Biochemist: The target is a haemolysin activator HlyB C-terminal domain-containing protein from Gammaproteobacteria, and the binder is a nanobody.

Target sequence: MVHRDALSKTSLSVGLAHLRTNNYIDGSRLDVSSHRLSELQWGINHGRRVGSAFVNVDLGMQSGIGLLDAQAEDERDRFGNRQANARYRKYTATVSYLQPFTLWGESFSFTSLATGQRSEDMLFSPQRMSLGGSSSVRGFKDQQLNGDSGGYWRNDLRWSRPVLVDWLRPAFGEYGVSLGYDQGVIRNDRYNGTTHGRVSSNSVELFARGKHVSTSVTFAHSLERPAVMSEREAPIYFRMDFYL

Starting nanobody: EVQLVESGGGLVQPGGSLTLSCAASGFTIGDFTTAWYRQAPGKKRELVAGISRYGRTKYMDSVKGRFTISRDNAKNSVYLQMNSLRAEDTAVYYCATPFTPNDDHVFNEKFMALWGQGTLVTVSS

In silico complex, binder last:
Amino acid sequence: MVHRDALSKTSLSVGLAHLRTNNYIDGSRLDVSSHRLSELQWGINHGRRVGSAFVNVDLGMQSGIGLLDAQAEDERDRFGNRQANARYRKYTATVSYLQPFTLWGESFSFTSLATGQRSEDMLFSPQRMSLGGSSSVRGFKDQQLNGDSGGYWRNDLRWSRPVLVDWLRPAFGEYGVSLGYDQGVIRNDRYNGTTHGRVSSNSVELFARGKHVSTSVTFAHSLERPAVMSEREAPIYFRMDFYL
Amino acid sequence: EVQLVESGGGLVQPGGSLTLSCAASGFTIGDFTTAWYRQAPGKKRELVAGISRYGRTKYMDSVKGRFTISRDNAKNSVYLQMNSLRAEDTAVYYCATPFTPNDDHVFNEKFMALWGQGTLVTVSS
């Protein structure tokens, strides 16, 4: 269902998904790390203009159910310990913000994204929150913090300038700098008292984008980290893409 | 003002071709991933194709080899070239852009922040 007016759009969705994850050793399926899940999904999405800015909110709920050949397990193993099971509930929320603006005659944009999930159930790996990497908290590349509940918040301030020389424009298009700040938190410690914690990072990205080539280098630096992430990191992300 | 506007939809015979366009205003489309989604009547909206900030592309299996996504930064636009159209391709096509600074997870619908109005593609004899 979709509702739209001059400044906003609201969507309602429901769906069913079936996920199979198989791991193999020497061509044989490894059952202990392989999963079969069926998931009923609900969602509400609202996007709205606010002046020159745009805001989006996405709220969701995902329920694991025992349909479509999904694995079904008790919440506890034969020793009474909590374990992941195919019947679970997970809530998600995502807020996105874009503010373009001009300052001193230069083009800027600010983007902010916050996303999180909450579950009182012990989740299989495909359903857990993972912090670390270029997609969440950029200052951590080789270390990750995982859990059933948590979220991250990414912020970018971007400056860009078009190439104004006509004969160079097809080759270079535009160039610029982006400053980033990320935070992440994992709050699920019911099963492992050392898995909760807070991480943060900052970063600087230099980019150029033309008709036939785009390049980007990002220098990130870890800031806050919990004890389980024993090493500070300063990852470098490099990307170069060619087009015809 | 920040928006995406789709165009290029219409009626086409099976086996025909259409080119959809997604024009951005109020921001630079090349700074973000852009994805095309479609929704047939009574069905869930599904990802058709996406193009990352760096030009990497992704396609759903049923359209690989038939559809091509591309971006023209000078026109601040993304295109979906649809060839060998089938009746099952009949849907309203939407372009969408998440406001995240990188590409690794941005084809997930929950991260899509800005959506266009949609353009109807009908494949019928």
């Amino acid at each position: 269902m979709v509702h739209r007016d001059a400044l906003s759009k609201t969507s309602l969705s429901v769906g069913l998904a079936h996920l199979r994850t198989n791991n193999y050793i020497d061509g044989s399926r490894l059952d202990v790390s392989s999963h079969r899940l069926s998931e009923l999904q609900w969602g509400i999405n609202h996007g709205r203009r606010v002046g020159s800015a745009f805001v989006n909110v996405d709220l969701g709920m995902q329920s694991g159910i025992g349909l479509l050949d999904a694995q079904a397990e008790d919440e506890r193993d034969r020793f009474g310990n909590r374990q992941a099971n195919a019947r679970y509930r997970k809530y998600t929320a995502t807020v996105s913000y874009l503010q373009p603006f001009t300052l001193w005659g230069e083009s800027f944009s600010f983007t902010s994204l916050a996303t999180g999930q909450r579950s009182e159930d012990m989740l299989f790996s495909p359903q857990r929150m993972s912090l670390g990497g270029s997609s969440s908290v950029r200052g951590f590349k080789d270390q990750q913090l995982n859990g059933d509940s948590g979220g991250y918040w990414r912020n970018d301030l971007r400056w860009s300038r078009p190439v104004l020389v006509d004969w160079l424009r097809p080759a270079f298009g535009e160039y610029g700098v982006s400053l980033g700040y990320d935070q992440g938190v994992i709050r699920n410690d019911r099963y492992n008292g050392t898995t909760h914690g807070r991480v943060s990072s900052n970063s600087v990205e230099l980019f150029a984008r033309g008709k036939h080539v785009s390049t980007s280098v990002t220098f990130a630096h870890s800031l806050e980290r919990p004890a389980v992430m024993s090493e500070r990191e300063a990852p470098i992300y490099f990307r170069m893409d060619f087009y015809l | 003002e920040v928006q995406l506007v789709e165009s290029g939809g219409g009626l086409v015979q099976p086996g025909g071709s259409l080119t959809l366009s997604c024009a951005a205003s109020g921001f630079t489309i090349g700074d973000f991933t852009t994805a095309w989604y479609r929704q047939a009547p009574g069905k869930k909206r599904e990802l058709v194709a996406g193009i990352s900030r760096y030009g990497r592309t992704k396609y759903m299996d049923s359209v690989k080899g038939r559809f091509t996504i591309s971006r023209d930064n000078a026109k601040n636009s993304v295109y979906l070239q649809m060839n060998s159209l089938r009746a099952e391709d009949t849907a309203v096509y939407y372009c969408a852009t998440p406001f995240t600074p990188n590409d690794d997870h941005v084809f997930n619908e929950k991260f899509m922040a800005l959506w266009g109005q949609g353009t109807l593609v009908t494949v019928s004899s």

How does the starting design sit?

Structural biologist: All the structures and binding outcomes here are computed, not measured. Numbering runs sequentially along each chain, with no antibody scheme.

The nanobody lies mostly across the target's strands. Its F27, F32, F99, F111 and L114 cover a patch that includes target F54, L98, T111 and L113. Among the polar contacts, binder D31 pairs with target R158 and R209, and binder Y54 hydrogen-bonds to target E205 and S216. This design is our first baseline.

Biochemist: How does the binder swap G30→D affect recognition of the target?

Structural biologist: Predicted recognition suffers badly. In the baseline, the backbone of G30 in CDR1 hydrogen-bonds to target R209. The mutant cannot be placed reliably, so its contacts offer no explanation. The loop may need glycine's small size or flexibility, and G30 stays.

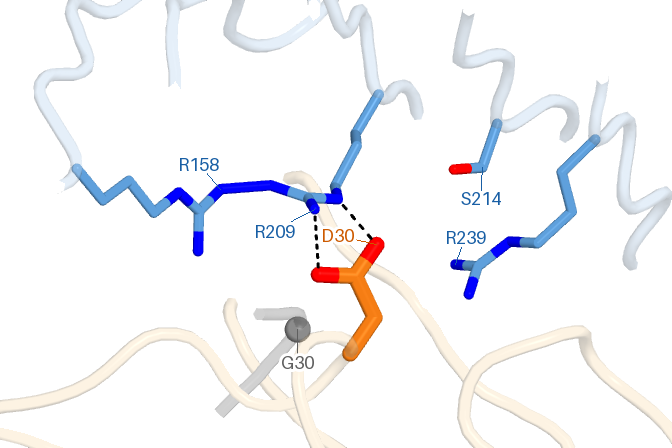
G30→D near target R158 and R209, with the old residue in gray, the new in orange and target residues in blue. Each close-up shows one of several predicted models, with close polar atoms joined by dashes; the description keeps to bonds found in a majority of the models.

Biochemist: Is binding preserved in K110→Y/F111→L?

Structural biologist: No, it is predicted to fall sharply. Both sites are in CDR3, where K110 only grazes target D58, T92 and T94, while F111 rests against target T94, L113 and T115. The mutant has no dependable binding arrangement. Leucine may cover that surface less well than a ring, but either swap could be responsible, and neither is kept.

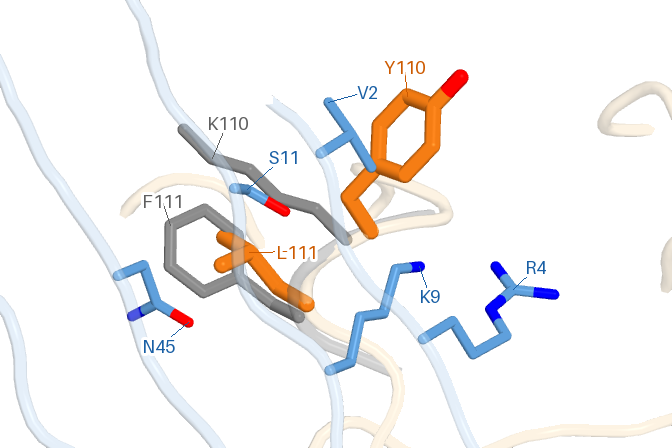
K110→Y/F111→L, with the old binder overlaid on the new pose, near target R4, K9 and N45.

Biochemist: Should D31→T/F111→L go into affinity maturation?

Structural biologist: No; it severely undermines modelled binding, and the nanobody's position becomes uncertain. Threonine in CDR1 lacks the charge that pairs D31 with target R158 and R209, and CDR3 again loses its ring against target L113. Both losses could matter, but this mutant cannot separate them.

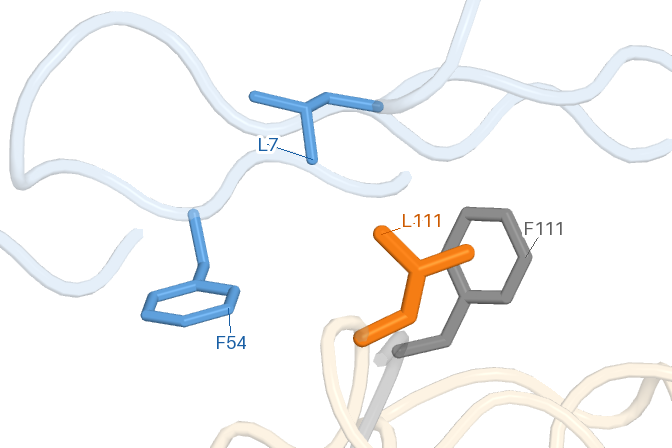
F111→L, with the old binder overlaid on the new pose, near target L7 and F54.

Biochemist: What does F111→G alone do to recognition?

Structural biologist: Computed recognition is far poorer, with no trustworthy pose. Glycine removes the whole side chain lying on target T94, L113 and T115, and may also loosen the loop. As a lone swap, it shows that the position matters, probably because the ring buries the nonpolar parts of those residues. F111 stays.

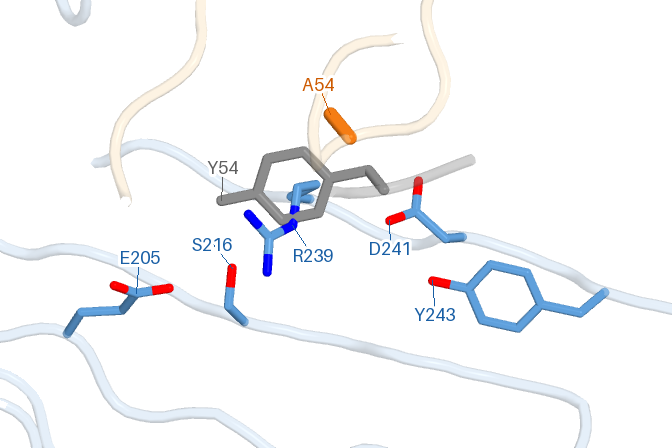
The Y54→A site, with target E205, S216, R239, D241 and Y243.

Biochemist: To take that Y54→A swap with its partner, is binding preserved in G30→L/Y54→A?

Structural biologist: No, predicted binding is much reduced, again without a reliable placement. In CDR2, Y54 hydrogen-bonds to target E205 and S216, leans on target S216 and R239, and has a backbone hydrogen bond with target Y243. Alanine offers neither ring nor hydroxyl. Yet position 30 has already proved sensitive, so the loss cannot be assigned to Y54→A. As with F111→G, the baseline is unchanged.

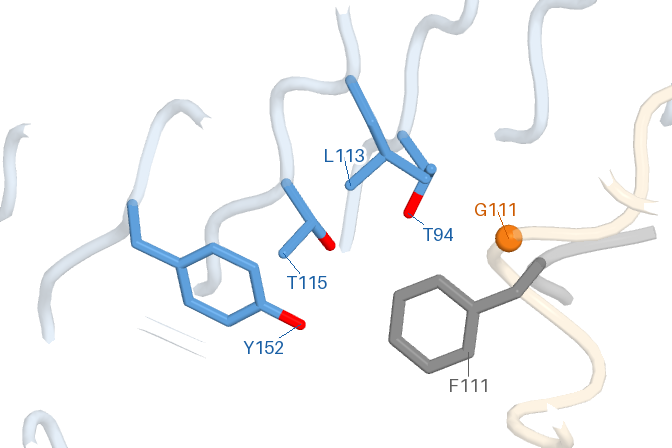
The F111→G site, with target T94, L113, T115 and Y152.

Biochemist: Should P101→D/D103→P/H105→G/F107→Y be carried forward?

Structural biologist: Yes; it boosts predicted binding and becomes the baseline. All four swaps are in CDR3. P101 lies against target R154 and D156, whereas D101 forms a salt bridge with R154, though it also approaches the like-charged target E205. Position 103 goes from no lasting contact to brushing target S134. G105 gives up histidine's hydrogen bond and packing with target S135, and neither residue at 107 engages the target steadily.

Elsewhere, binder Y54 gains a backbone hydrogen bond with target S214, while binder D31 loses its salt bridge to target R158 and binder G116 its backbone bond to target R4. The new charge pair or a reshaped loop may help, but no single swap can take the credit.

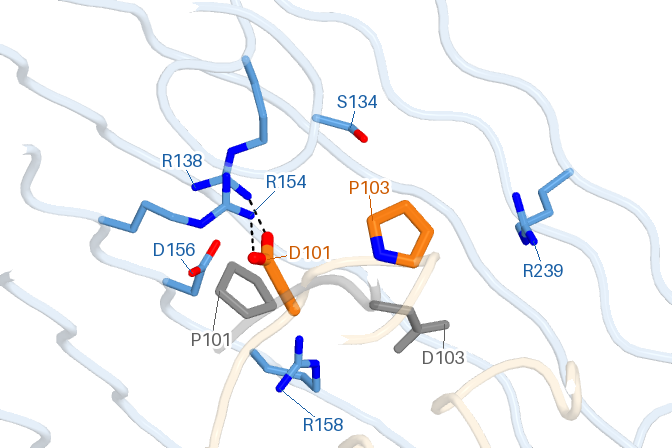
P101→D/D103→P, with target S134, R154, D156 and R239.

Biochemist: Can you help me understand how T33→S/N102→D affects recognition?

Structural biologist: Modelled recognition improves, so both swaps join the baseline. Position 33 in CDR1 has no persistent target contact before or after, and position 102 in CDR3 loses a faint touch on target S135. The backbone bond from binder G30 to target R209 also disappears. These contacts don't explain the gain.

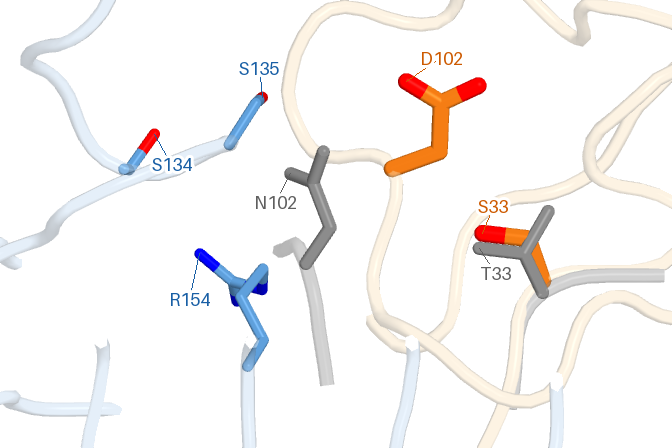
T33→S/N102→D, with target S134, S135 and R154.

Biochemist: Does binding survive Y54→R/F99→L/D101→P/P103→D?

Structural biologist: It is predicted to drop steeply, with no credible pose, so the baseline stands. There, binder Y54 bonds to target E205 and lies against target S216 and R239, where an arginine might be repelled by R239. In CDR3, F99 sits on target F54 and L98, P103 sits on target S134, and D101 now has no stable partner. The mutant replaces two aromatic residues and reverses two earlier swaps, leaving the cause unresolved.

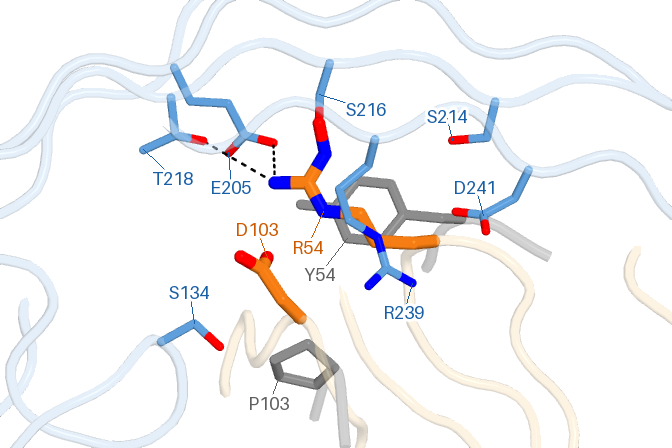
Y54→R/P103→D, with target S134, E205, S216 and R239.

Biochemist: Does P98→A belong in the maturation round?

Structural biologist: Yes; it strengthens computed binding and enters the baseline. Neither proline nor alanine at this CDR3 position holds a target contact, but binder D101 regains its salt bridge with target R154. Removing proline's backbone constraint may let the loop settle more favorably.

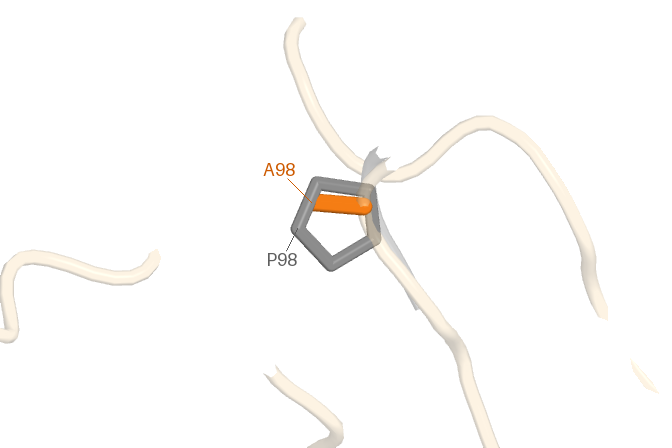
P98→A, with no target residue close enough to be drawn.

Biochemist: How does recognition respond to R53→E/P103→D?

Structural biologist: It is predicted to suffer, so neither swap is kept. R53 in CDR2 pairs with target E205 but lies near the positive target R158 and R209. Glutamate might seem suited to those arginines, yet it only skims them. In CDR3, D103 trades proline's contact with target S134 for packing and a salt bridge with target R239, close to the negative target D241.

Binder F27, G30 and F99 gain contacts, but binder D101 loses its bridge to target R154, and binder D31 its backbone bond to target R158. On a surface of mixed charge, a new pair may cost more than it brings.

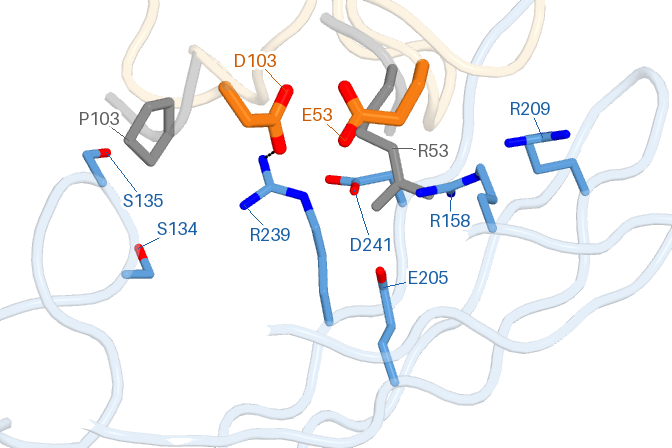
R53→E/P103→D, with target S134, R158, E205, R209, R239 and D241.

Biochemist: Is binding preserved with F99→L alone?

Structural biologist: No, expected binding is reduced, and F99 stays. Its ring spans target F54, S96, Y97 and L98. Leucine keeps S96, Y97 and L98 and reaches target T111, but loses F54. Binder V2 also leaves target F54, and binder A113 stops packing against target N56. Despite gains at binder F27, G30 and N73, poorer coverage around target F54 plausibly accounts for the decline.

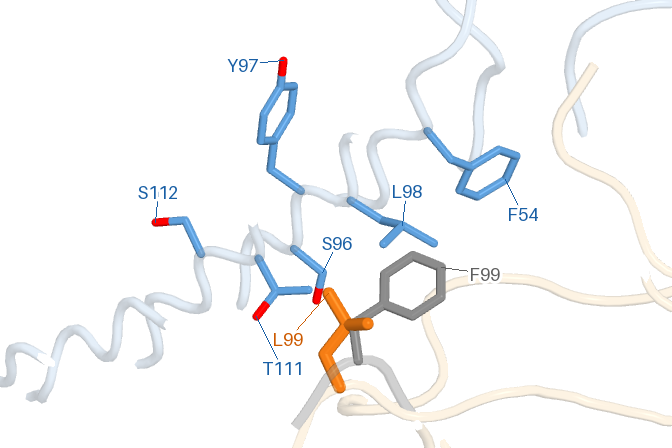
F99→L, with target F54, S96, Y97, L98 and T111.

Biochemist: Should F99→Y go forward?

Structural biologist: No; it greatly weakens predicted binding. Tyrosine retains target S96, Y97 and L98, adds target T111, S112 and L113, and hydrogen-bonds to the S112 backbone. Like leucine, however, it loses target F54. Binder G30, D31 and N73 gain contacts, but binder V2 parts from target F54, binder F27 from target L98, and binder R56 loses its salt bridge to target D241. Accommodating the hydroxyl may shift the ring and its neighbours, so added contacts need not mean a better fit.

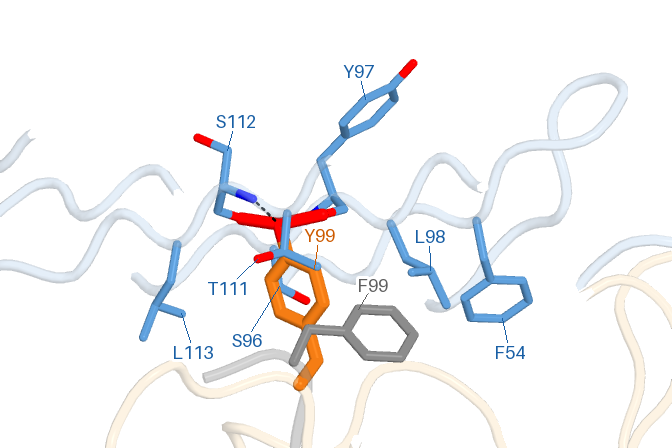
F99→Y, with target F54, L98, T111, S112 and L113.

Biochemist: What effect does R53→S have on recognition?

Structural biologist: Modelled recognition looks essentially the same, and the baseline keeps R53. Serine only brushes target R209 and S214. It gives up the bridge to target E205 but removes a positive charge near target R158 and R209, and those effects may cancel. Binder D31 exchanges its backbone bond to target R158 for a salt bridge, and binder Y54 gains contact with target D241.

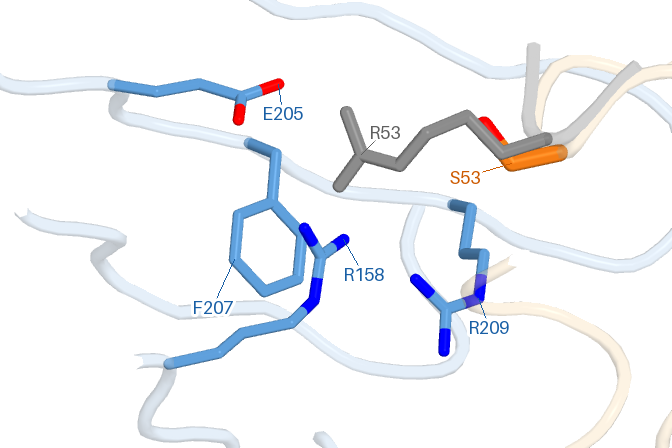
R53→S, with target R158, E205, F207 and R209.

Biochemist: Does binding hold up in R53→E/R56→N?

Structural biologist: No, it is predicted to weaken, so these CDR2 swaps are left out. E53 loses the bridge to target E205 and scarcely reaches target R209. N56 replaces arginine's salt bridge to target D241 with packing there and hydrogen bonds to target R239 and D241. Binder D31 again trades its backbone bond to target R158 for a salt bridge, now near the negative target E174. Both mutants containing E53 fare worse, perhaps through repulsion from target E205, but neither isolates that swap.

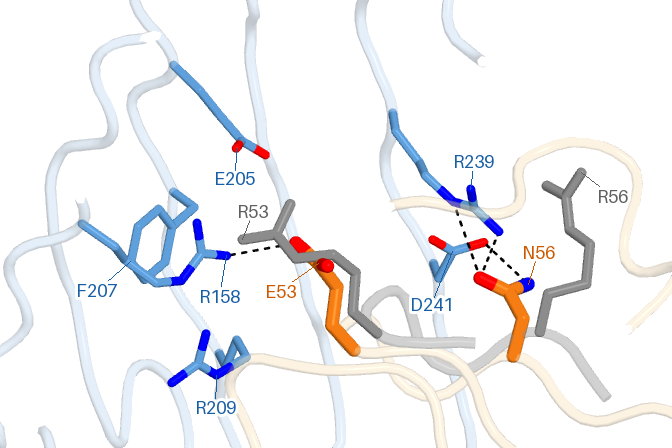
R53→E/R56→N, with target E205, R209, R239 and D241.

Biochemist: Which design comes out best overall?

Structural biologist: The one carrying T33→S/P98→A/P101→D/N102→D/D103→P/H105→G/F107→Y. Its predicted binding is far better than the starting design's, and its interface is modelled with confidence.

Final nanobody: EVQLVESGGGLVQPGGSLTLSCAASGFTIGDFSTAWYRQAPGKKRELVAGISRYGRTKYMDSVKGRFTISRDNAKNSVYLQMNSLRAEDTAVYYCATAFTDDPDGVYNEKFMALWGQGTLVTVSS

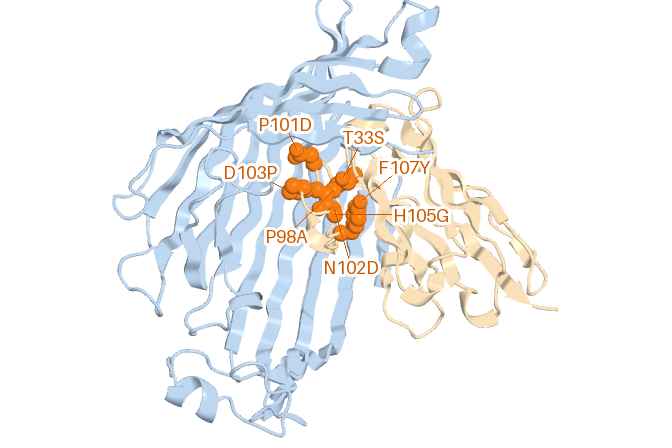
The whole final complex, with the target pale blue, the binder pale orange and side chains that differ from the start as orange spheres.

Biochemist: So what does this target want from a binder?

Structural biologist: The predictions favor phenylalanine at binder 99, against target F54 and L98, and at binder 111, against target T94, L113 and T115, along with glycine at binder 30. Single swaps support each of these. The best design also keeps an acidic D31 by target R209 and an aromatic, hydrogen-bonding Y54 by target E205, though their evidence comes from combined swaps.

In CDR3, the predictions favor alanine over proline at 98 and, as part of a group, aspartate at 101 facing target R154 and proline at 103 beside target S134. Binder 53 accepts arginine or serine. They disfavor aspartate at 30, leucine or tyrosine at 99, stripping the side chain from 111 and, less certainly, a negative charge at 53.